Scientist: The target is myosin binding protein C, slow type. Here are the sequences, with residues numbered sequentially along each chain.

Target: GSSGSSGTSPPTLLTVDSVTDTTVTMRWRPPDHIGAAGLDGYVLEYCFEGTEDWIVANKDLIDKTKFTITGLPTDAKIFVRVKAVNAAGASEPKYYSQPILVKESGPSSG

Starting binder, an antibody Fv with a heavy chain (HC) and a light chain (LC): VH: QVQLQQPGAELVKPGASVKLSCKASGYISIAAAINWVKQRPGQGLEWIGNIFPYVGHPHYNEKFKNKATLTVDTSSSTAYMQLSSLTSDDSAVYYCANSLRYIEYWGQGTLVTVSA VL: DIVMTQAAPSVPVTPGESVSISCRSSKSSVNFRGHNHLYWFLQRPGQSPQLLIYRASNRASGVPDRFSGSGSGTAFTLRISRVEAEDVGVYYCLQNDDNLKTFGAGTKLELK

Predicted starting complex, target first:
């Protein structure tokens, strides 16, 4: 099937909620299919543009569908992905489609 | 470019712990990682894990998650790997290696000998 | 778990010959950006590993052009033309799959 080792499909609708000069907040929805081992939470990872290794942003599994990555260098570009996790392992990732610039937008909306 | 300095050898007793150091010369990029690799005598290479000194938590090969603990002291530019509950299976050379885009620059390795 | 297979544990060679070393993975090395995250290292006797090839086919800085990599997906080859004495050592492939790095068991290149 389309599920990773966990038997659970990837999270869905991964989007950017907000960006500051040092943070990126991501939002998503749960997997469409949850396998026999269930869903224990999520892992959010990011990768600096120009590098190859993913950095886990959360210390403990995320039990919500929102997470803020902190401590990012201003003006960096990052790729972001999220995985659903259970006792059998992690789902295939859901990727955000574009790199994200770590820079607060000017006051163009409230 | 980046130079990684490791002590040459450590002699330790079974059941003890040892903390291996890997000192980087110069500035480590925020995006770079220090990787740790095990090589038993006459055998191949095994990736243990990595740590991003300034950014994130360590990442481990599942095989080593209960054996190795990776830390960094950014003030001294030194990465550490602690190996716990040592057995003869832990006798090996342990390399640290820097990666930015890929693993490229290696230390000279530390030979750990676990002997009663 | 990913299994990296280097079928030949050793290859005897005469200087000046050309040789090929194979590496197969149980999982495709192609990442979300379409790159083959497959790497080759040489470990000469008594030395630390040295990167030779990154992303399947790109020579690392300072690596002679007699070394070349090819392949994609699950099957890869390192070719060494005109082998020299300094090429003796153990050749390892490595796959980077979502931060998990897995080495092959190595292929030792020996002079006859």

Colleague: Every structure and every binding effect we discuss is computed, not measured, and could be mistaken.

Scientist: The first candidate carries HC G56L, HC R101K, LC F32I and LC R55G. Will the target be bound less tightly after these mutations?

Colleague: Yes, far less tightly, by prediction, so the start remains the best design so far. There, LC Phe32 in CDR-L1 packs against target Trp54, Phe79 and Tyr95, and LC Arg55 in CDR-L2 forms a salt bridge with target Glu52. Isoleucine has no aromatic ring and glycine no charge, which may both hurt. The candidate has no reliable modelled placement, so its new contacts can't be read, nor the blame divided.

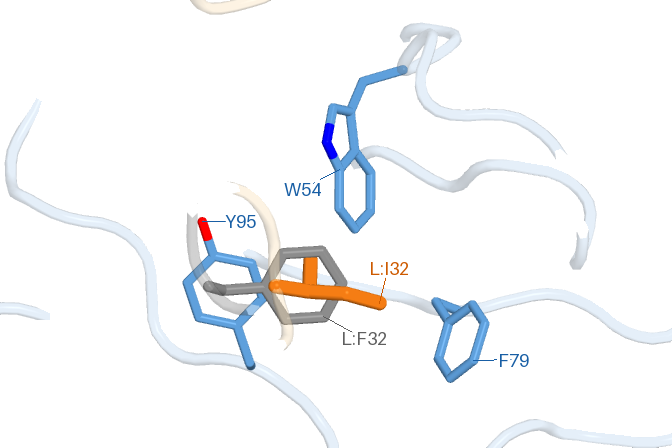
Close-up of LC F32I near target Trp54, Phe79 and Tyr95, with the old side chain in gray, the new one in orange and target residues in blue. The close-ups each come from a single predicted structure, whose polar contacts are dashed; the description keeps to bonds found in a majority of the models.

Scientist: Next, HC A31L with HC H57Y. Does the binder attach to the target better than before?

Colleague: No, about as before, according to the predictions, and neither mutation is carried forward. HC residue 31, in CDR-H1, packs on target Phe48 as alanine and still does as leucine. In CDR-H2, HC His57 only grazes target Val56, while Tyr57 leans on target Asn58 and Lys59 instead. Presumably those new neighbours add little overall.

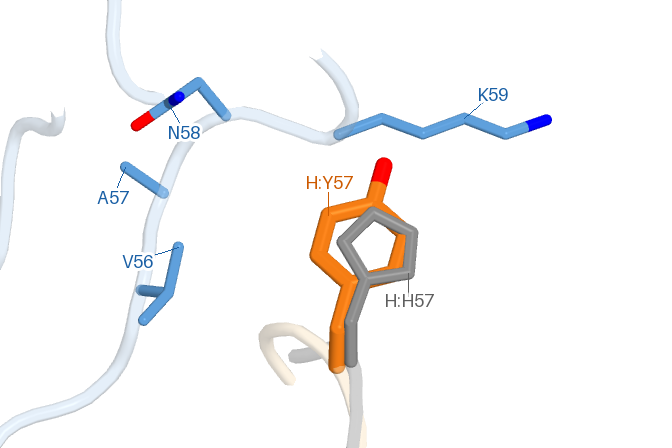
Close-up of HC H57Y with target Val56, Ala57, Asn58 and Lys59.

Scientist: What happens to binding of the target when the binder carries HC R101L and LC R55Y?

Colleague: Binding probably deteriorates, so the start stays in place. HC Arg101, in CDR-H3, has only loose contact with target Gly50, Thr51 and Glu52; Leu101 settles on Gly50. LC Tyr55, however, loses the salt bridge to target Glu52 and is left with a faint touch. An uncharged side chain can't replace that ion pair, a likely part of the cost.

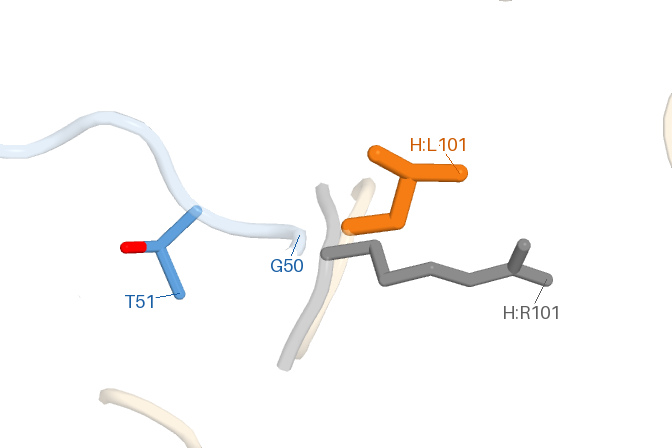
Close-up of HC R101L with target Gly50 and Thr51, the old binder laid onto the new pose.

Scientist: What is the expected binding outcome of HC R101Y plus LC H37S, relative to the best design so far?

Colleague: Likely improved, and by a large margin; this becomes the best design so far. HC Tyr101 packs on target Gly50 and Thr51, where arginine made only loose contact. In CDR-L1, LC His37 packed on target Glu52, and Ser37 hydrogen-bonds to it instead. The broad tyrosine ring probably covers this small-residue loop better, but the two mutations came together and can't be credited separately.

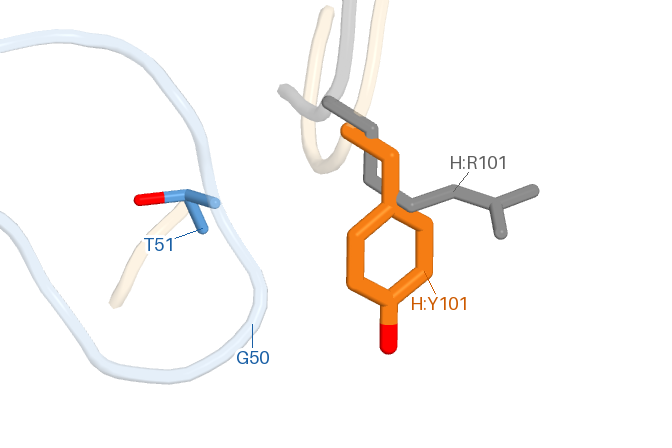
Close-up of HC R101Y with target Gly50 and Thr51.

Scientist: Where does the variant with LC N31D and LC R55K stand relative to the best design so far?

Colleague: Behind it, the model predicts, so both mutations are dropped. LC Asn31, in CDR-L1, hydrogen-bonds to target Glu52; Asp31 has no steady contact, plausibly because two negative charges repel. LC Lys55 keeps its positive charge but not the salt bridge to Glu52. HC His59 also loses its contacts with target Ile55 and Val56.

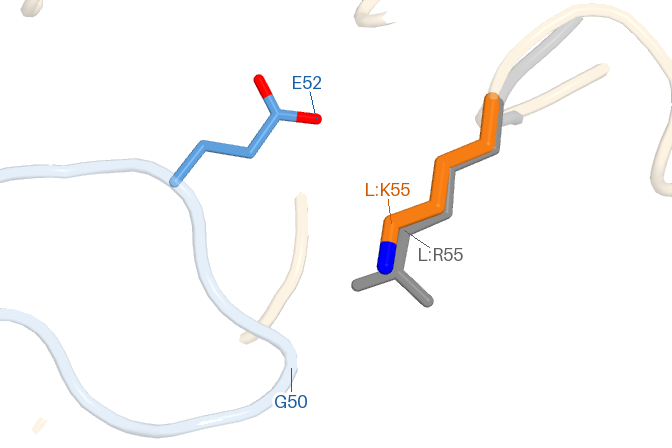
Close-up of LC R55K with target Gly50 and Glu52, the old binder laid onto the new pose.

Scientist: True or false: relative to the best design so far, HC H59I with LC R33S would favor binding to the target.

Colleague: False; it is predicted to disfavor binding, and the best design is unchanged. In CDR-H2, HC His59 packs on target Ile55 and its side chain hydrogen-bonds to the backbone of Val56. In CDR-L1, LC Arg33 bonds to the backbone of target Thr51 and packs on Phe79. Ile59 and Ser33 hold none of this, and the whole pose shifts. Serine is probably too short to do arginine's job.

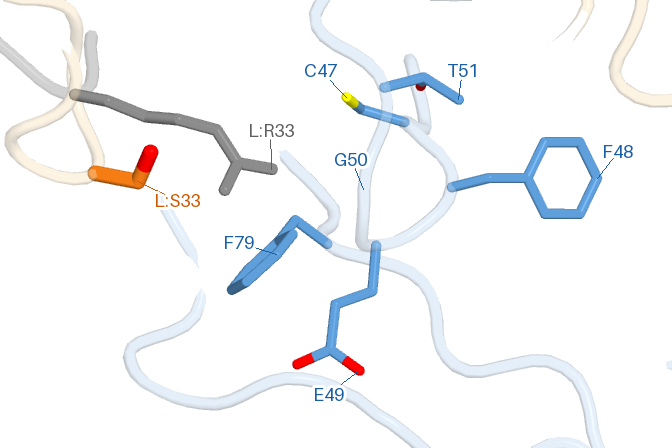
Close-up of LC R33S with target Cys47, Phe48, Glu49, Gly50, Thr51 and Phe79.

Scientist: And HC H59S, LC R33K and LC D98N together: will the target be bound less tightly?

Colleague: Yes, less tightly, by prediction, so none is kept. HC Ser59 loses the contacts with target Ile55 and Val56. LC Lys33 keeps the bond to the Thr51 backbone but not the packing on Phe79. In CDR-L3, LC Asp98 has a salt bridge with target Arg81; Asn98 offers hydrogen bonds to Arg81 and Trp54. Losing the charge may matter, but no mutation is isolated.

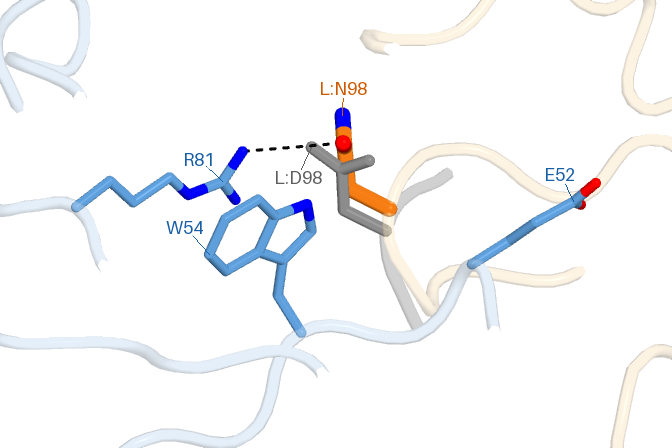
Close-up of LC D98N with target Glu52, Trp54 and Arg81.

Scientist: Take LC R33Y with LC D98Y. Does the binder attach better than the best design so far?

Colleague: No, it is expected to attach much less well, and the best design stands. The contacts don't readily explain so large a drop. LC Tyr33 packs on target Gly50, Thr51 and Phe79, and hydrogen-bonds to the Gly50 and Thr51 backbone. LC Tyr98 packs on Trp54 and Arg81 but gives up the salt bridge to Arg81, perhaps one part of the loss.

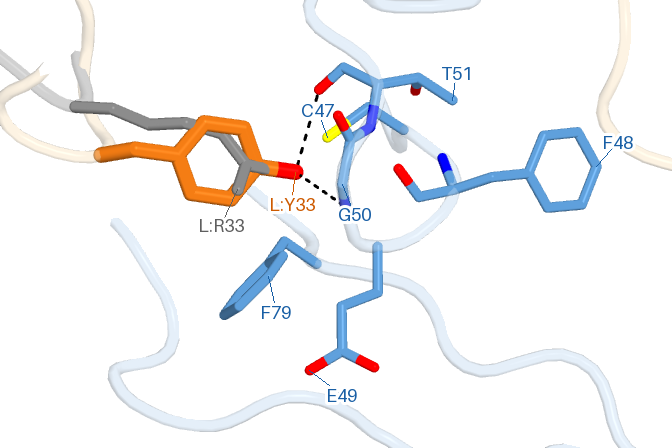
Close-up of LC R33Y with target Cys47, Phe48, Glu49, Gly50, Thr51 and Phe79.

Scientist: What happens to binding when the binder carries HC A31L, HC F52I and HC Y54F?

Colleague: Binding probably improves, and all three mutations are carried forward. HC Leu31 reaches target Pro73 as well as Phe48. In CDR-H2, HC Phe52 packed on target Asp53 and Ile55, and Ile52 keeps Ile55. HC Tyr54 barely met target Gly71, whereas Phe54 packs on Phe48 and Pro73. The greasier surface seems to suit this patch, though the pose also shifts and the credit is shared.

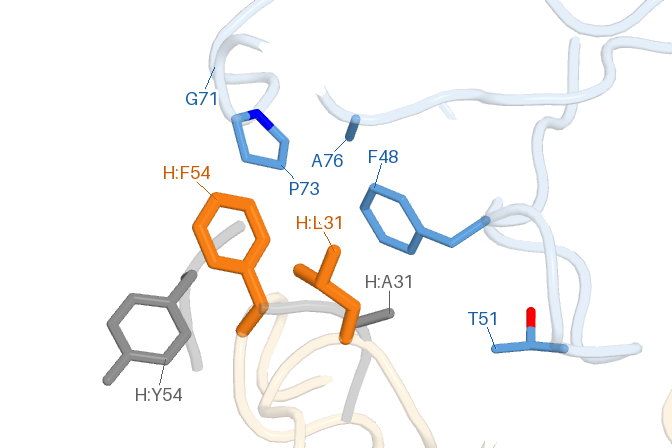
Close-up of HC A31L and HC Y54F with target Phe48, Thr51, Gly71, Pro73 and Ala76.

Scientist: What is the expected outcome of HC A33S, HC F54Y and HC Y101R, relative to this new best design?

Colleague: Likely impaired, and severely, so the best design is retained. HC Ser33, in CDR-H1, gains a hydrogen bond to target Asp53. HC Tyr54 bonds to the Gly71 backbone and packs on Pro73, but leaves Phe48. HC Tyr101 had packed on target Glu49 and Gly50 and hydrogen-bonded to both; Arg101 retains only loose contact. Losing that aromatic anchor is a plausible cause, not an isolated one.

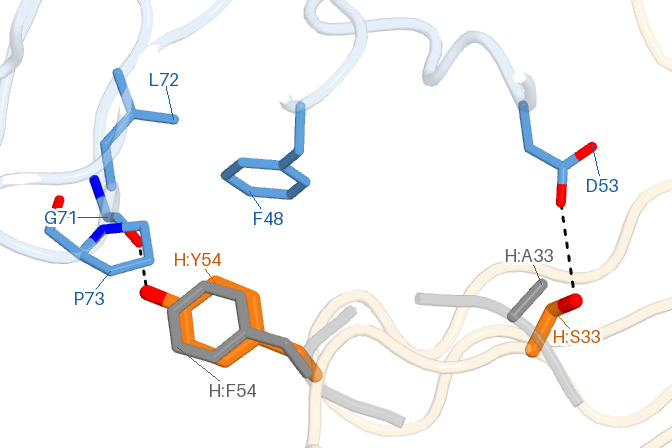
Close-up of HC F54Y and HC A33S with target Phe48, Asp53, Gly71, Leu72 and Pro73.

Scientist: Where does the variant with HC L100Y, LC F32M, LC N96H and LC D98W stand?

Colleague: Far behind the best design so far, the predictions say, and nothing is adopted. HC Leu100 packs on target Gly50, LC Phe32 on the Trp54, Phe79 and Tyr95 cluster, and LC Asn96 on Glu52, with a hydrogen bond. LC Asp98 pairs with Arg81 and Lys83. Methionine lacks the ring and tryptophan the charge, which may contribute, but no dependable pose shows what replaces these contacts.

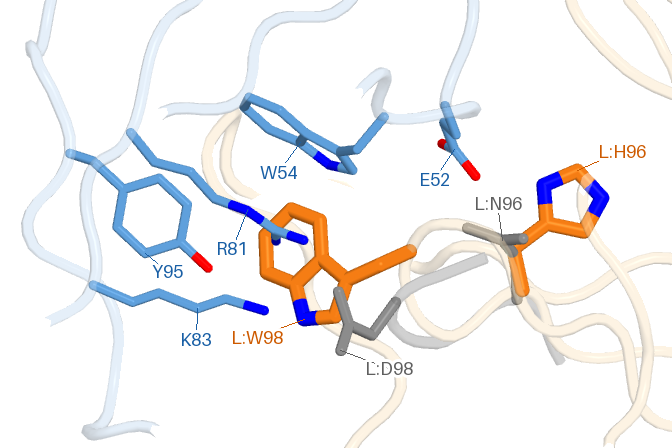
Close-up of LC D98W and LC N96H with target Glu52, Trp54, Arg81, Lys83 and Tyr95.

Scientist: True or false: HC V55N, HC H57Y, HC P58T and HC L100Y together would favor binding.

Colleague: True, by prediction, and all four enter the best design so far. In CDR-H2, HC Val55 packed on target Ile55, while Asn55 hydrogen-bonds to Tyr46. HC His57 had no steady contact; Tyr57 packs on Ile55 and bonds to the Val56 backbone. Thr58 touches nothing steadily, and Tyr100 is looser on Gly50 than leucine was. The new CDR-H2 contacts probably outweigh that, though the gain belongs to the group.

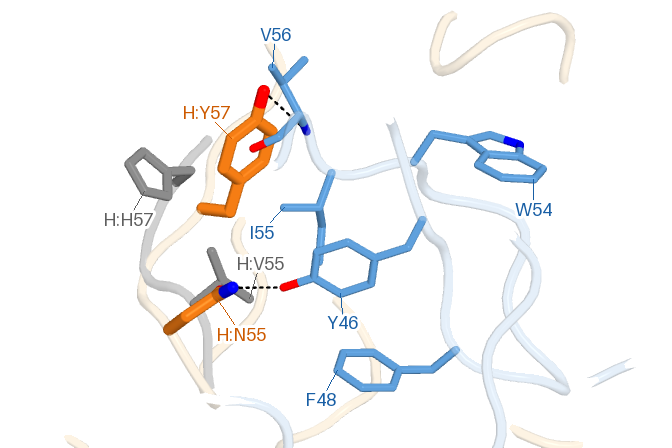
Close-up of HC V55N and HC H57Y with target Tyr46, Phe48, Trp54, Ile55 and Val56.

Scientist: Now HC Y100T and LC K101H. Will the target be bound less tightly?

Colleague: Yes, much less tightly, by prediction, so both are left out. HC residue 100 touches target Gly50 and Thr51 only lightly either way. LC Lys101, in CDR-L3, forms a salt bridge with target Asp53, and His101 barely reaches it. Histidine is often uncharged, so the lost ion pair is the likelier culprit, though not a proven one.

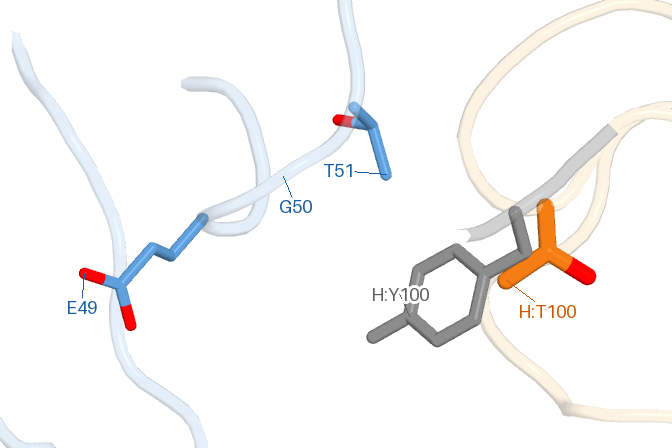
Close-up of HC Y100T with target Glu49, Gly50 and Thr51.

Scientist: Does the binder attach better with HC Y100W and LC D98S?

Colleague: No, about as before, the model suggests, and the best design keeps its own residues. HC Trp100 packs more firmly on target Gly50 and Thr51. LC Ser98 swaps the salt bridges to Arg81 and Lys83 for a hydrogen bond to Arg81, but also removes a negative charge sitting close to target Glu45. These effects may roughly cancel.

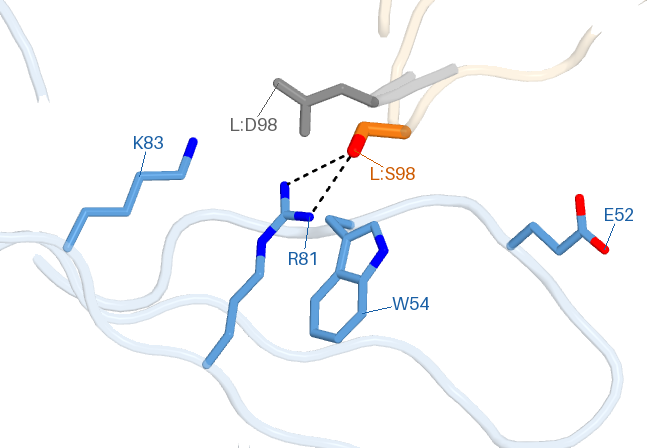
Close-up of LC D98S with target Glu52, Trp54, Arg81 and Lys83.

Scientist: What happens to binding with HC I52N and LC F32K?

Colleague: Binding probably deteriorates badly, so neither is accepted. HC Ile52 packs on target Ile55, and LC Phe32 on Trp54, Phe79 and Tyr95. Both replacements put polar groups where greasy ones sat, a likely mismatch. The modelled pose is too uncertain to show where they go.

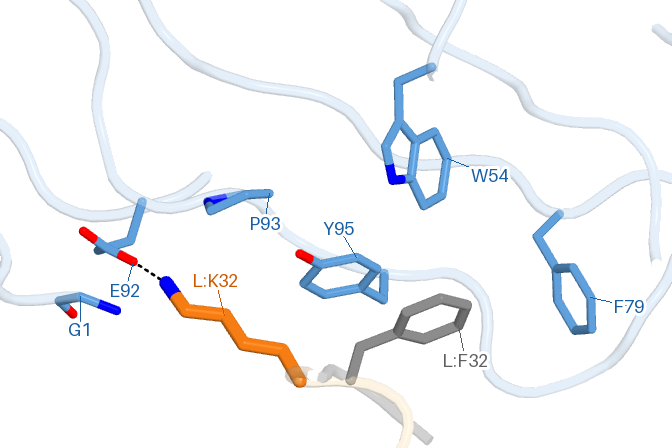
Close-up of LC F32K with target Gly1, Trp54, Phe79, Glu92, Pro93 and Tyr95.

Scientist: What is the expected outcome of HC L31G, HC I52T, HC Y57I and LC S37N?

Colleague: Likely impaired, by a wide margin, and the best design holds. HC Gly31 scarcely meets target Phe48, Thr52 loses Ile55, and Ile57 only brushes Ile55 without the bond to the Val56 backbone. LC Asn37 packs on Glu52 but drops serine's hydrogen bond. Less nonpolar surface in the heavy chain probably accounts for some of the fall.

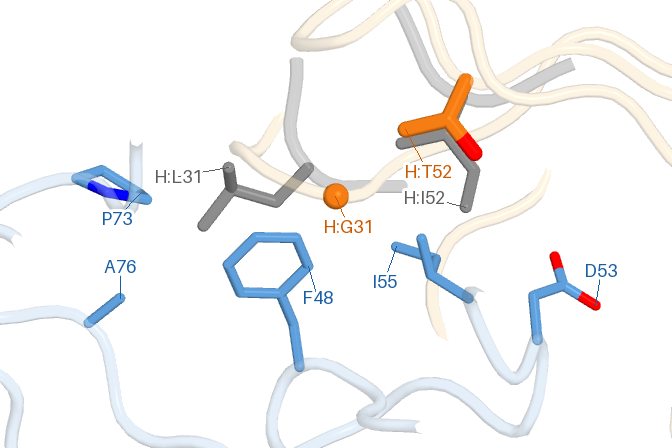
Close-up of HC L31G and HC I52T with target Phe48, Asp53, Ile55, Pro73 and Ala76.

Scientist: Where does the variant with HC Y57F, HC Y100D and LC K101R stand?

Colleague: Level with the best design so far, by prediction, so nothing changes. HC Phe57 loses the hydrogen bond to the Val56 backbone but packs on both Ile55 and Val56. HC Asp100 barely meets Gly50. LC Arg101 preserves the salt bridge to Asp53, as its positive charge would suggest.

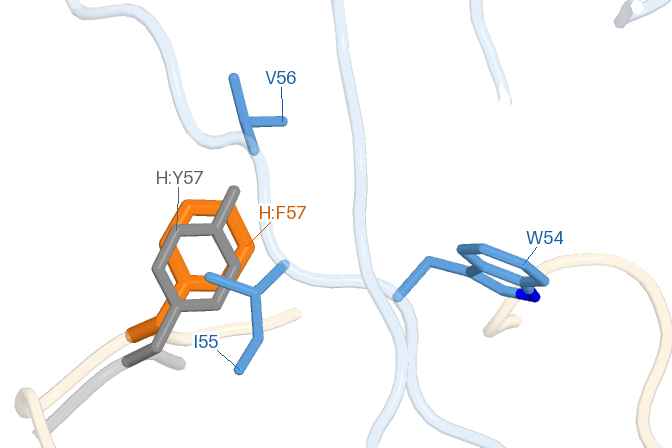
Close-up of HC Y57F with target Trp54, Ile55 and Val56.

Scientist: So which design is the overall best?

Colleague: The one carrying HC A31L, F52I, Y54F, V55N, H57Y, P58T, L100Y and R101Y, with LC H37S. It is predicted to bind far better than the start.

Final binder: VH: QVQLQQPGAELVKPGASVKLSCKASGYISILAAINWVKQRPGQGLEWIGNIIPFNGYTHYNEKFKNKATLTVDTSSSTAYMQLSSLTSDDSAVYYCANSYYYIEYWGQGTLVTVSA VL: DIVMTQAAPSVPVTPGESVSISCRSSKSSVNFRGHNSLYWFLQRPGQSPQLLIYRASNRASGVPDRFSGSGSGTAFTLRISRVEAEDVGVYYCLQNDDNLKTFGAGTKLELK

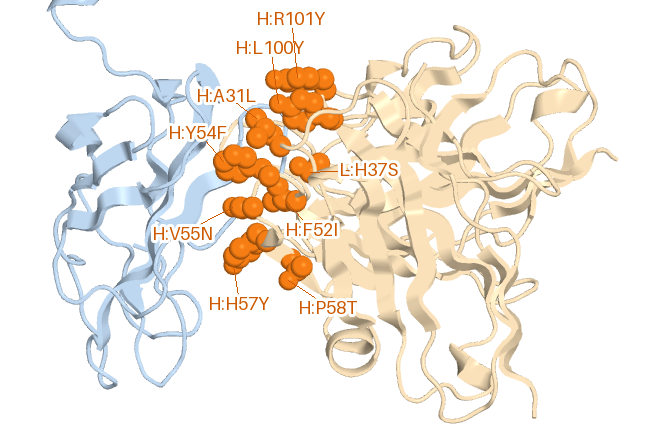
The whole final complex, with the target in pale blue, the binder in pale orange and the side chains that differ from the start as orange spheres.

Scientist: What does this target want from a binder?

Colleague: On the heavy chain, the predictions favor nonpolar side chains at 31, 52 and 54, facing target Phe48, Ile55 and Pro73. Leucine, isoleucine and phenylalanine arrived there with a gain, while glycine at 31 and asparagine or threonine at 52 appeared only in losing groups. An aromatic at 57 suits Ile55 and Val56. Tyrosine at 101 suits the Gly50 loop; lysine, leucine and arginine there all fared worse in combination. Asn55 adds a hydrogen bond to Tyr46. His59 looks worth keeping, while position 100 seems tolerant.

On the light chain, keep Phe32 in its aromatic cluster: isoleucine, methionine and lysine all came with large losses. Keep Arg33 too, since serine, lysine and tyrosine each accompanied a decline. Position 101 wants a positive charge for Asp53, and arginine serves as well as lysine. Ser37 fits beside Glu52.

Scientist: And where is the doubt?

Colleague: LC Asp98 pairs with Arg81 and Lys83, and its asparagine, tyrosine and tryptophan variants fell behind, yet serine held level alongside HC Y100W. So the charge looks helpful, not essential. LC Arg55 paired with Glu52 early on, and every replacement came with a loss, but that contact is absent from the final interface. Above all, avoid polar groups in the greasy patches and added negative charge near Glu52. Because mutations were always tested in groups, these are leanings for each position, not proofs.